# An antibody Fv against a Nocardia putative pterin-4-alpha-carbinolamine dehydratase

Target sequence: MPMNIRAVLGVDYDTGIEMVGEIGKVAIELEHRPDIDIRWTGLRIPMTTHTAGDVITELDFLLIDRIDEIARSHGAR

Starting Fv, with each chain numbered sequentially: VH: QVQLVQSGAEVKKPGSSVKVSCKASGGDIRTNKLSWVRQAPGQGLEWMGSILPLIGKLNYAQKFQGRVTITADESTSTAYMELSSLRSEDTAVYYCARTDLFRIDHWGQGTLVTVSS VL: DIQMTQSPSSVSASVGDRVTITCRASQGINNELNWYQQKPGKAPKLLIYAARRLHSGVPSRFSGSGSGTDFTLTISSLQPEDFATYYCQQSAKGNTFGQGTKVEIK

Predicted structure:
Amino acid sequence: MPMNIRAVLGVDYDTGIEMVGEIGKVAIELEHRPDIDIRWTGLRIPMTTHTAGDVITELDFLLIDRIDEIARSHGAR
Amino acid sequence: QVQLVQSGAEVKKPGSSVKVSCKASGGDIRTNKLSWVRQAPGQGLEWMGSILPLIGKLNYAQKFQGRVTITADESTSTAYMELSSLRSEDTAVYYCARTDLFRIDHWGQGTLVTVSS
Amino acid sequence: DIQMTQSPSSVSASVGDRVTITCRASQGINNELNWYQQKPGKAPKLLIYAARRLHSGVPSRFSGSGSGTDFTLTISSLQPEDFATYYCQQSAKGNTFGQGTKVEIK
């Protein structure tokens, strides 16, 4: 059960597929792999937000930051 | 705003080692992949390897596997590349380079390493 | 390893010319292709990423296109500051640079 969800809105499906590829590459690079759910209305990326101050928590925040940067580069919100 | 400042030029004999440093100014190196790229005089760019310090993830180009060691010291925001068993063909400018997402957007100024007998 | 082959090795051009540089990957890399500019004695600078996206602060006369294995960098109207060497770089599997294309004044 996800503790957080990053929702990406304002992109068409084709752009969303490109973003899934980019998010996937970041996840592989970080060795920190979320589920990714793409719908016609946007993306949903569930995250865990459990242990504060450990490497896993920091990886969640870093992944969210990278997803935000990817979204901005595609004009998404 | 992040600047990468490398150690100075070095002259080395064949068979020795060199260790080049790369300090991040105005930021840290912990959460971005940092790569080492070299360029022999009059030649193209050659990727050597990378580190993601947060998780200690290392990747080395096959050509340099066994001769190159990349490390990072997060407390000083400094990365290091050590190349052993130097040969004359290792004469090059060595760059450190920081990756943001899928591209290198920051480069150090380069460090000339000259290997001659 | 994915090999990257650039052509031409050099091009002689005048200010105002349209310059086209190509880069071919030995296997498919989707859009994971970047372009860099390097002037003598300087570190490279990022121009284009993800095959076609312009890096911040790069003039709009630079453009990139292609996907899969064949990629192109175009300078629509060459300026004096564009005389440099250009490198493509794949980021799909490891990292590999093309051998470079030198753009010289005619």

All structures and binding outcomes below were predicted computationally, and none was measured.

## The heavy-chain loops and their light-chain neighbours

Step 1 paired heavy-chain L54F with light-chain A92Y and ranked worse than the starting design, which remained the parent. In CDR-H2, L54 had packed against target E58 and L59, while A92 in CDR-L3 only grazed target K25. The variant could not be placed reliably. Either aromatic ring may have been too bulky.

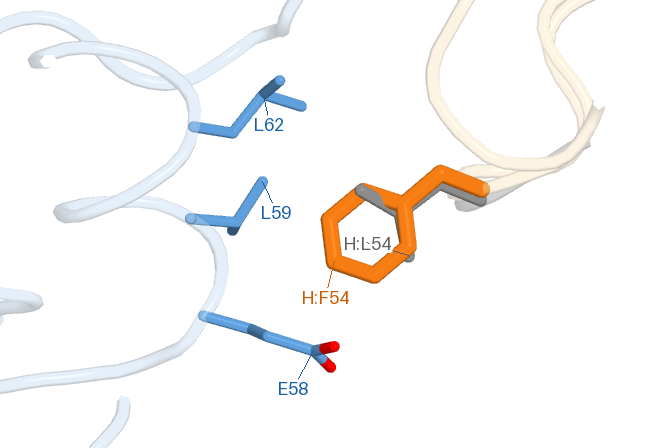
Heavy-chain L54F near target E58, L59 and L62, with the old side chain gray, the new one orange and target residues blue. Each close-up shows one of several predicted models, with close polar atoms joined by dashes; the description keeps to bonds found in a majority of the models.

Step 2 made the heavy-chain swap L52R, and the modelled interface deteriorated sharply. This CDR-H2 leucine had rested against target L30, and with arginine no dependable pose emerged. A long, charged side chain probably suited that hydrophobic contact poorly.

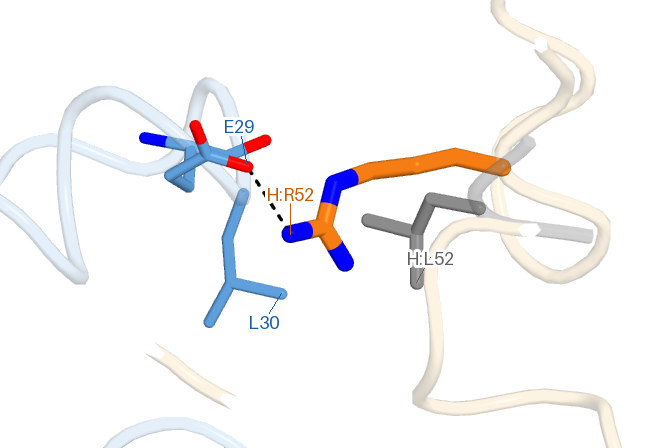
Heavy-chain L52R beside target E29 and L30.

In step 3, heavy-chain T31Y in CDR-H1 ranked about level with the parent and was not kept. Tyrosine preserved threonine's packing on target L62 and its backbone hydrogen bond to R66. It also reached target E58, adding packing and a hydrogen bond, yet these brought no clear benefit.

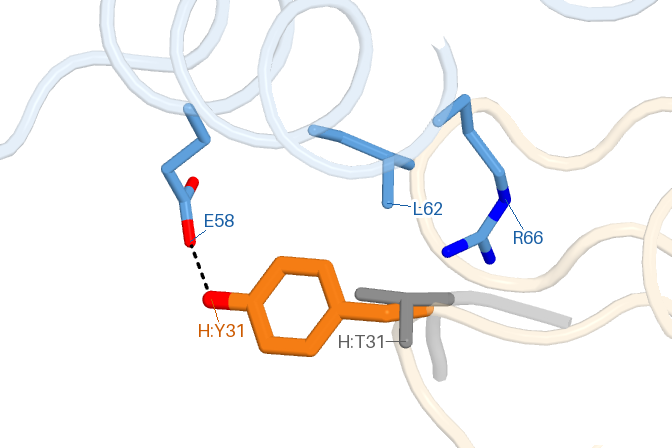
Heavy-chain T31Y with target E58, L62 and R66.

Step 4 combined heavy-chain D100N with light-chain S91R, leaving the ranking essentially unchanged and the parent in place. Asparagine removed a negative charge in CDR-H3 that had sat close to target E69. Arginine traded serine's hydrogen bonds to target K25 for a salt bridge with E29. Gains and losses may have cancelled.

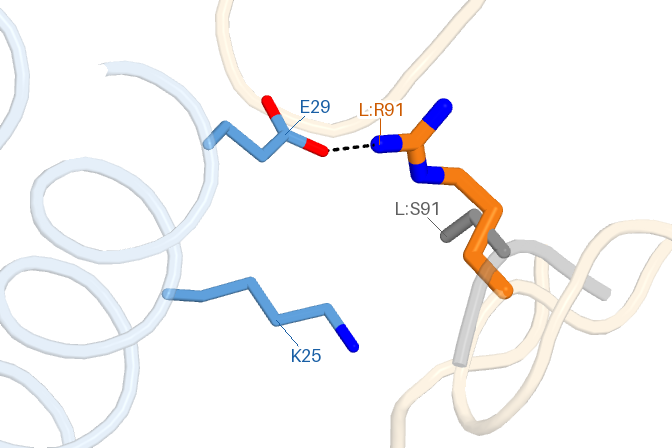
Light-chain S91R near target K25 and E29.

Step 5, heavy-chain K33E with light-chain S91F, ranked far worse. K33 in CDR-H1 had formed a salt bridge with target E29, and S91 had hydrogen-bonded to target K25. Glutamate could have repelled E29, and phenylalanine could have crowded K25, but the pose was too uncertain to tell.

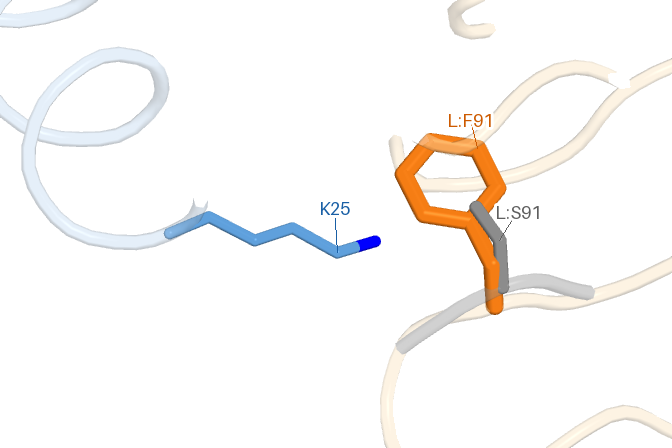
Light-chain S91F overlaid on the parent's pose, beside target K25.

Step 6 tested heavy-chain N59H, and the modelled interface held steady. This CDR-H2 asparagine had only brushed target E29, and histidine made no lasting contact, so little seemed to be at stake. The swap was dropped.

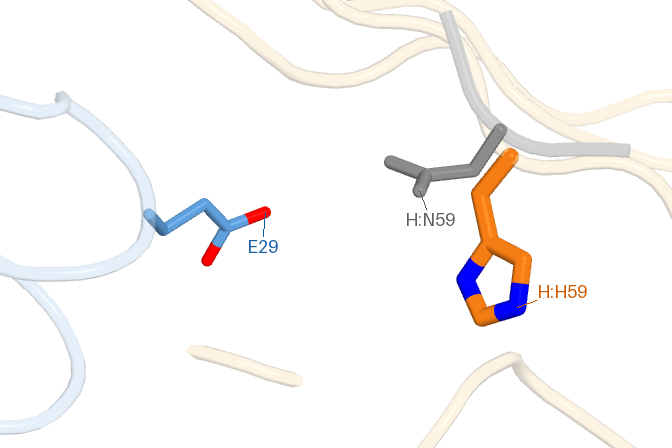
Heavy-chain N59H near target E29.

With heavy-chain K57R in step 7, the modelled interface deteriorated. The CDR-H2 lysine had hydrogen-bonded to the backbone of target I28 and E29, while packing against the loop residue E31 and forming a salt bridge with it. Arginine kept the salt bridge and the E29 bond but lost the rest, and heavy-chain L52 came off target L30. Positive charge alone appeared insufficient, perhaps because lysine's compact tip fitted better.

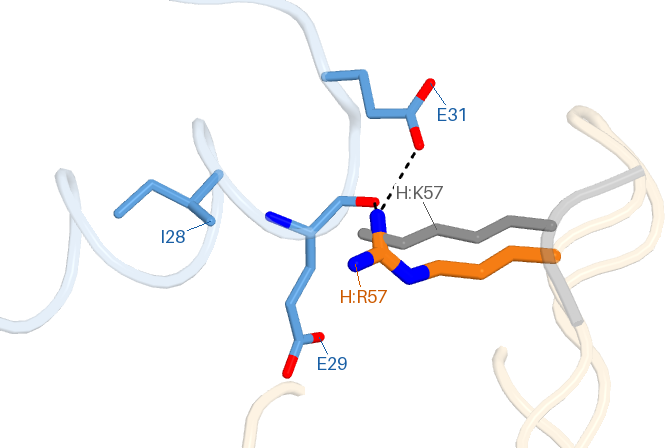
Heavy-chain K57R with target I28, E29 and E31.

## Around CDR-L2

Step 8 introduced light-chain Y49R and R52L, which together ranked worse. Neither Y49 in the framework nor R52 in CDR-L2 had touched the target consistently, and the variant had no trustworthy pose. The contacts did not explain the decline.

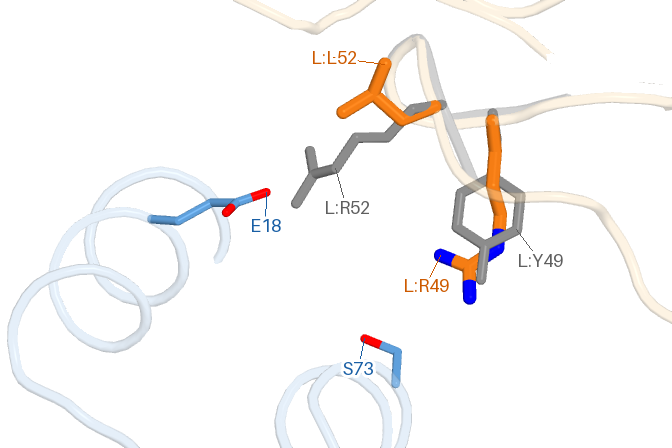
Light-chain Y49R and R52L overlaid on the parent's pose, near target E18 and S73.

## CDR-H2 and the surrounding rim

Step 9 made the heavy-chain swap L54I, and the modelled interface improved, giving a new parent. Isoleucine kept the packing on target E58 and L59 and extended it to L62. Heavy-chain F102 also gained contact with target E29. The two side chains are equal in size, so isoleucine's branch nearer the backbone probably matched this helical surface more closely.

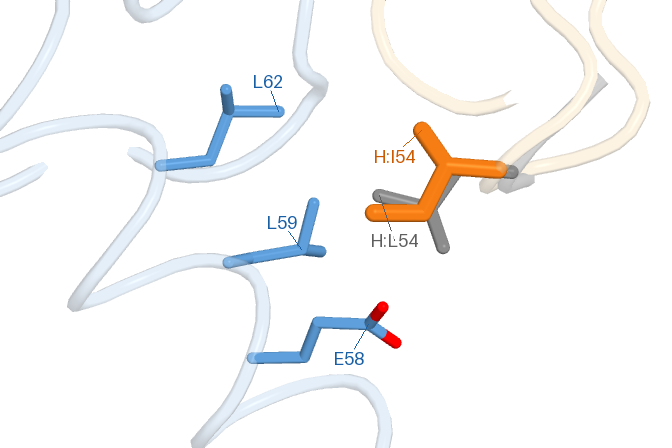
Heavy-chain L54I against target E58, L59 and L62.

Step 10 joined heavy-chain N32H and L52A and ranked far below the parent, with no reliable pose. N32 in CDR-H1 had scarcely reached target R66, whereas L52 had packed on target L30. Alanine may have been too short to cover L30. Together with step 2, this suggested a need for a sizeable hydrophobic residue there, although histidine could have contributed.

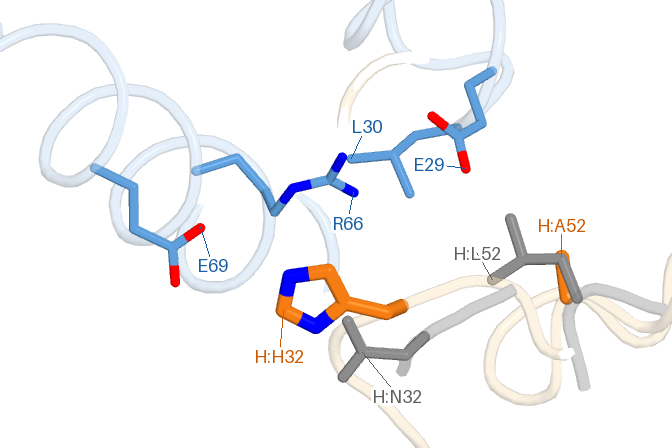
Heavy-chain N32H and L52A with target E29, L30, R66 and E69.

In step 11, heavy-chain K57L made the modelled interface deteriorate severely. Leucine merely grazed target E29, giving up the hydrogen bond to its backbone and the salt bridge and packing with E31. As in step 7, heavy-chain L52 lost target L30, which suggested that lysine helped hold the loop in position. A new salt bridge from light-chain R53 to target E22 did not compensate.

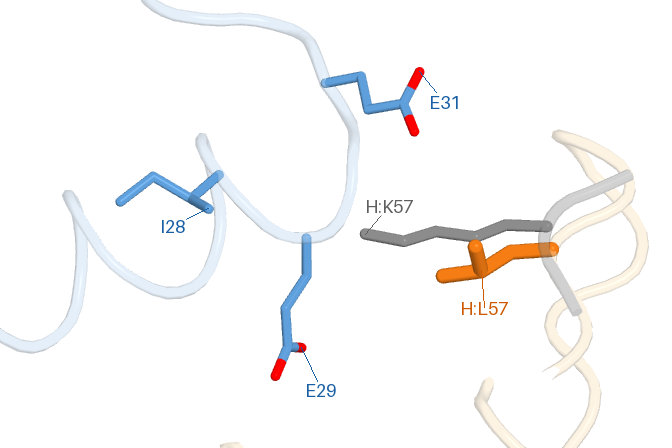
Heavy-chain K57L with target I28, E29 and E31.

Step 12, light-chain A92E, made no appreciable difference to the ranking and was set aside. Alanine had lain at the edge of target K25, but glutamate formed no steady contact despite its complementary charge. Heavy-chain K57 picked up a salt bridge with target E29, to no evident advantage.

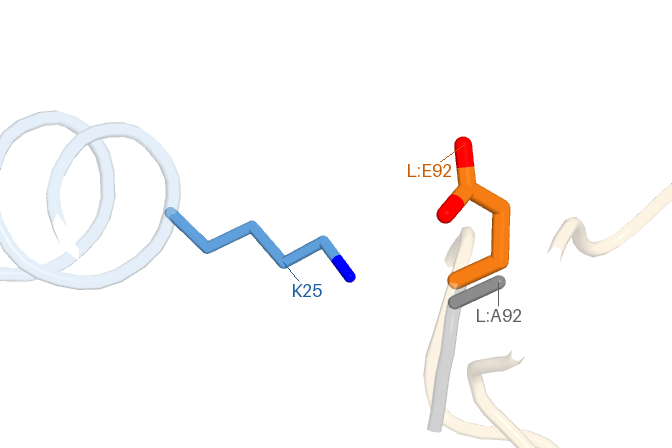
Light-chain A92E near target K25.

## CDR-H1, CDR-L1 and CDR-H3

Step 13 brought heavy-chain T31Y together with light-chain E32W, and the pair ranked better and became the parent. Tyrosine repeated its contacts from step 3. In CDR-L1, tryptophan gave up glutamate's salt bridge with target K25 and spread across G21, E22 and K25, while light-chain R53 gained a salt bridge with target E22. Since T31Y alone had been neutral on an earlier parent, the broad ring was the likelier source of the gain, though it was never tested alone.

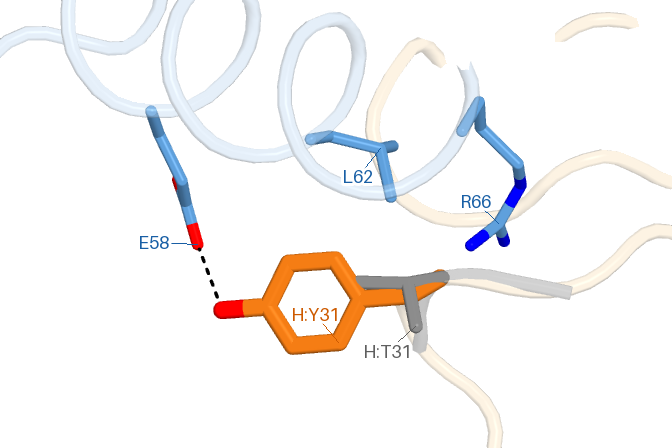
Heavy-chain T31Y with target E58, L62 and R66.

Step 14 tried heavy-chain R30Y and F102N, and the modelled interface deteriorated greatly. R30 in CDR-H1 had made a salt bridge with target E58, and F102 in CDR-H3 had packed on target K25 and V26. The swaps removed both a charge partner and a hydrophobic ring, and no credible pose remained. Either loss could have been responsible.

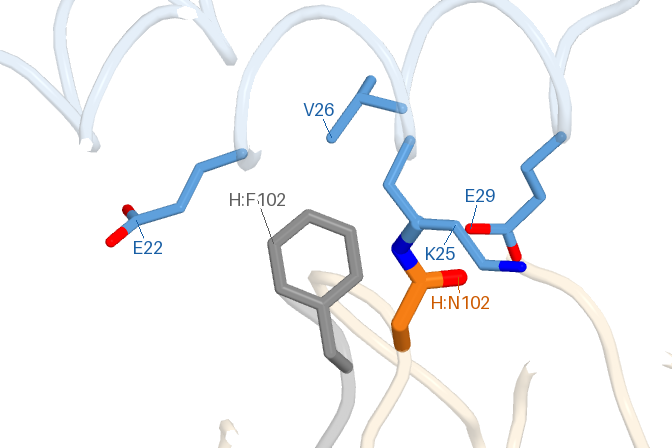
Heavy-chain F102N near target E22, K25, V26 and E29.

For step 15, heavy-chain K33P was paired with light-chain N31K, and the modelled interface improved. Both were carried forward. Asparagine in CDR-L1 had hardly touched target E18, but lysine formed salt bridges with E18 and E22 and packed on E22, plausibly a good match for this acidic patch. Proline surrendered the salt bridge to target E29, which thus seemed dispensable here. Heavy-chain L52 gained packing on E29, and light-chain A92 lost a backbone hydrogen bond to target K25.

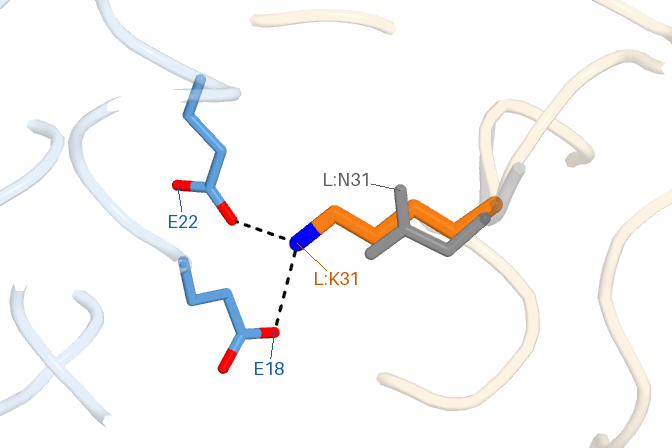
Light-chain N31K with target E18 and E22.

Step 16 placed heavy-chain T99D and D100H in CDR-H3; it ranked better and became the parent. Histidine replaced the like-charge encounter with target E69 by a hydrogen bond, and packed on R66 and E69. Position 99, previously without steady contact, now held a negative charge near target E29. Heavy-chain F102 shifted from target E22 to E29, and light-chain A92 regained its bond to K25. Histidine's added contacts offered the simplest explanation, as removing the charge in step 4 had brought no net gain, but neither swap was isolated.

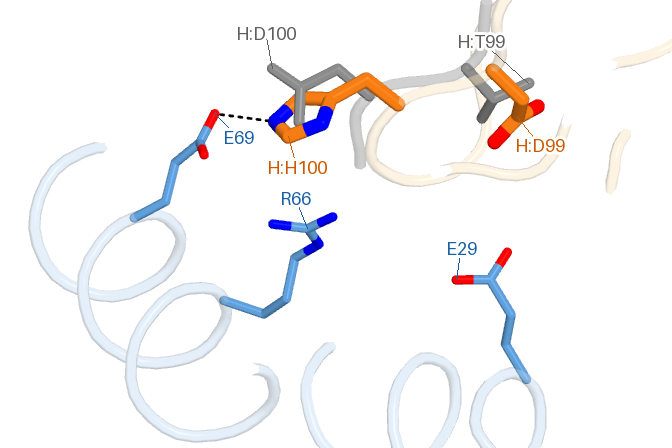
Heavy-chain D100H and T99D with target E29, R66 and E69.

## Along the target's L59 to I70 helix

Step 17, heavy-chain I54L with L101V, ranked much worse. Returning to leucine at 54 lost target L62, reversing the gain of step 9. The shorter valine in CDR-H3 kept target I70 but no longer reached R66 or E69. Heavy-chain L52 and F102 also lost packing on target E29. Thinner packing probably outweighed the contacts gained elsewhere, including a salt bridge from light-chain R52 to target E18.

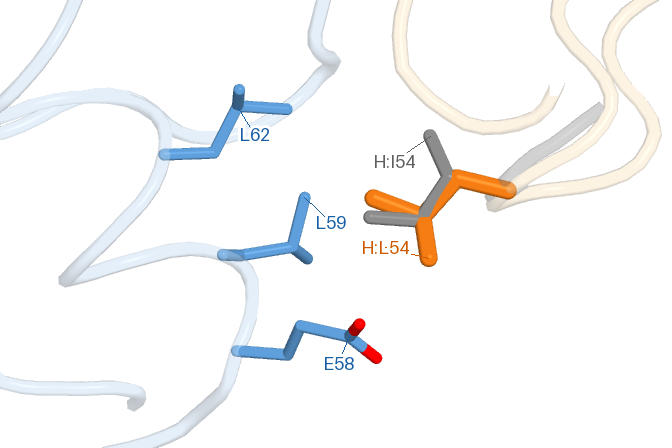
Heavy-chain I54L against target E58, L59 and L62.

Step 18 combined heavy-chain I55H and L101F, and the modelled interface deteriorated steeply. I55 in CDR-H2 had packed on target L30, E31 and L59, and L101 on target R66, E69 and I70. The variant's placement was uncertain. Histidine may have been too polar for its site, or phenylalanine too large.

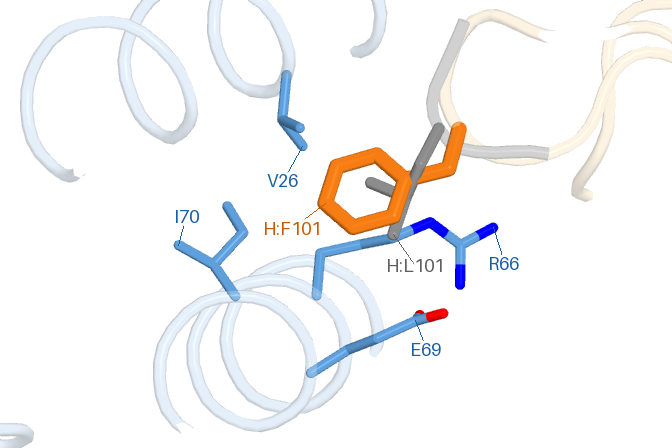
Heavy-chain L101F near target V26, R66, E69 and I70.

## The whole interface

The best design came from step 16 and ranked far better than the start, with a confidently predicted interface. It carried heavy-chain T31Y, K33P, L54I, T99D and D100H, and light-chain N31K and E32W.

Final sequence: VH: QVQLVQSGAEVKKPGSSVKVSCKASGGDIRYNPLSWVRQAPGQGLEWMGSILPIIGKLNYAQKFQGRVTITADESTSTAYMELSSLRSEDTAVYYCARDHLFRIDHWGQGTLVTVSS VL: DIQMTQSPSSVSASVGDRVTITCRASQGINKWLNWYQQKPGKAPKLLIYAARRLHSGVPSRFSGSGSGTDFTLTISSLQPEDFATYYCQQSAKGNTFGQGTKVEIK

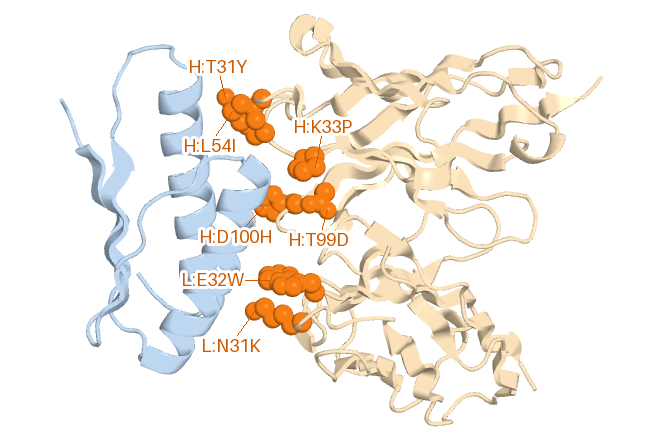
The final complex, with the target pale blue, the binder pale orange and side chains that differ from the start as orange spheres.

The predictions favored closely fitted hydrophobic side chains on the target's helices: heavy-chain L52 and I55 on target L30, I54 on L59 and L62, L101 on I70, and F102 on V26. Single swaps supported L52 and I54 directly, while evidence for the others came from paired changes.

Around that core, the favored design met target acids with heavy-chain K57 at E31, R30 at E58 and H100 at E69, and with light-chain K31 at E18 and E22. Light-chain W32 covered target E22 and K25, and heavy-chain Y31 lay against E58 and L62. Heavy-chain position 57 preferred lysine, which also bonded to the target backbone, over arginine or leucine.

The predictions argued against arginine at heavy-chain 52 and, less directly, against shrinking heavy-chain 52, 101 or 102, or putting rings at 54, 55 or 101. An added hydrogen bond or salt bridge did not by itself ensure a better ranking, and every improvement came with some new packing against the target.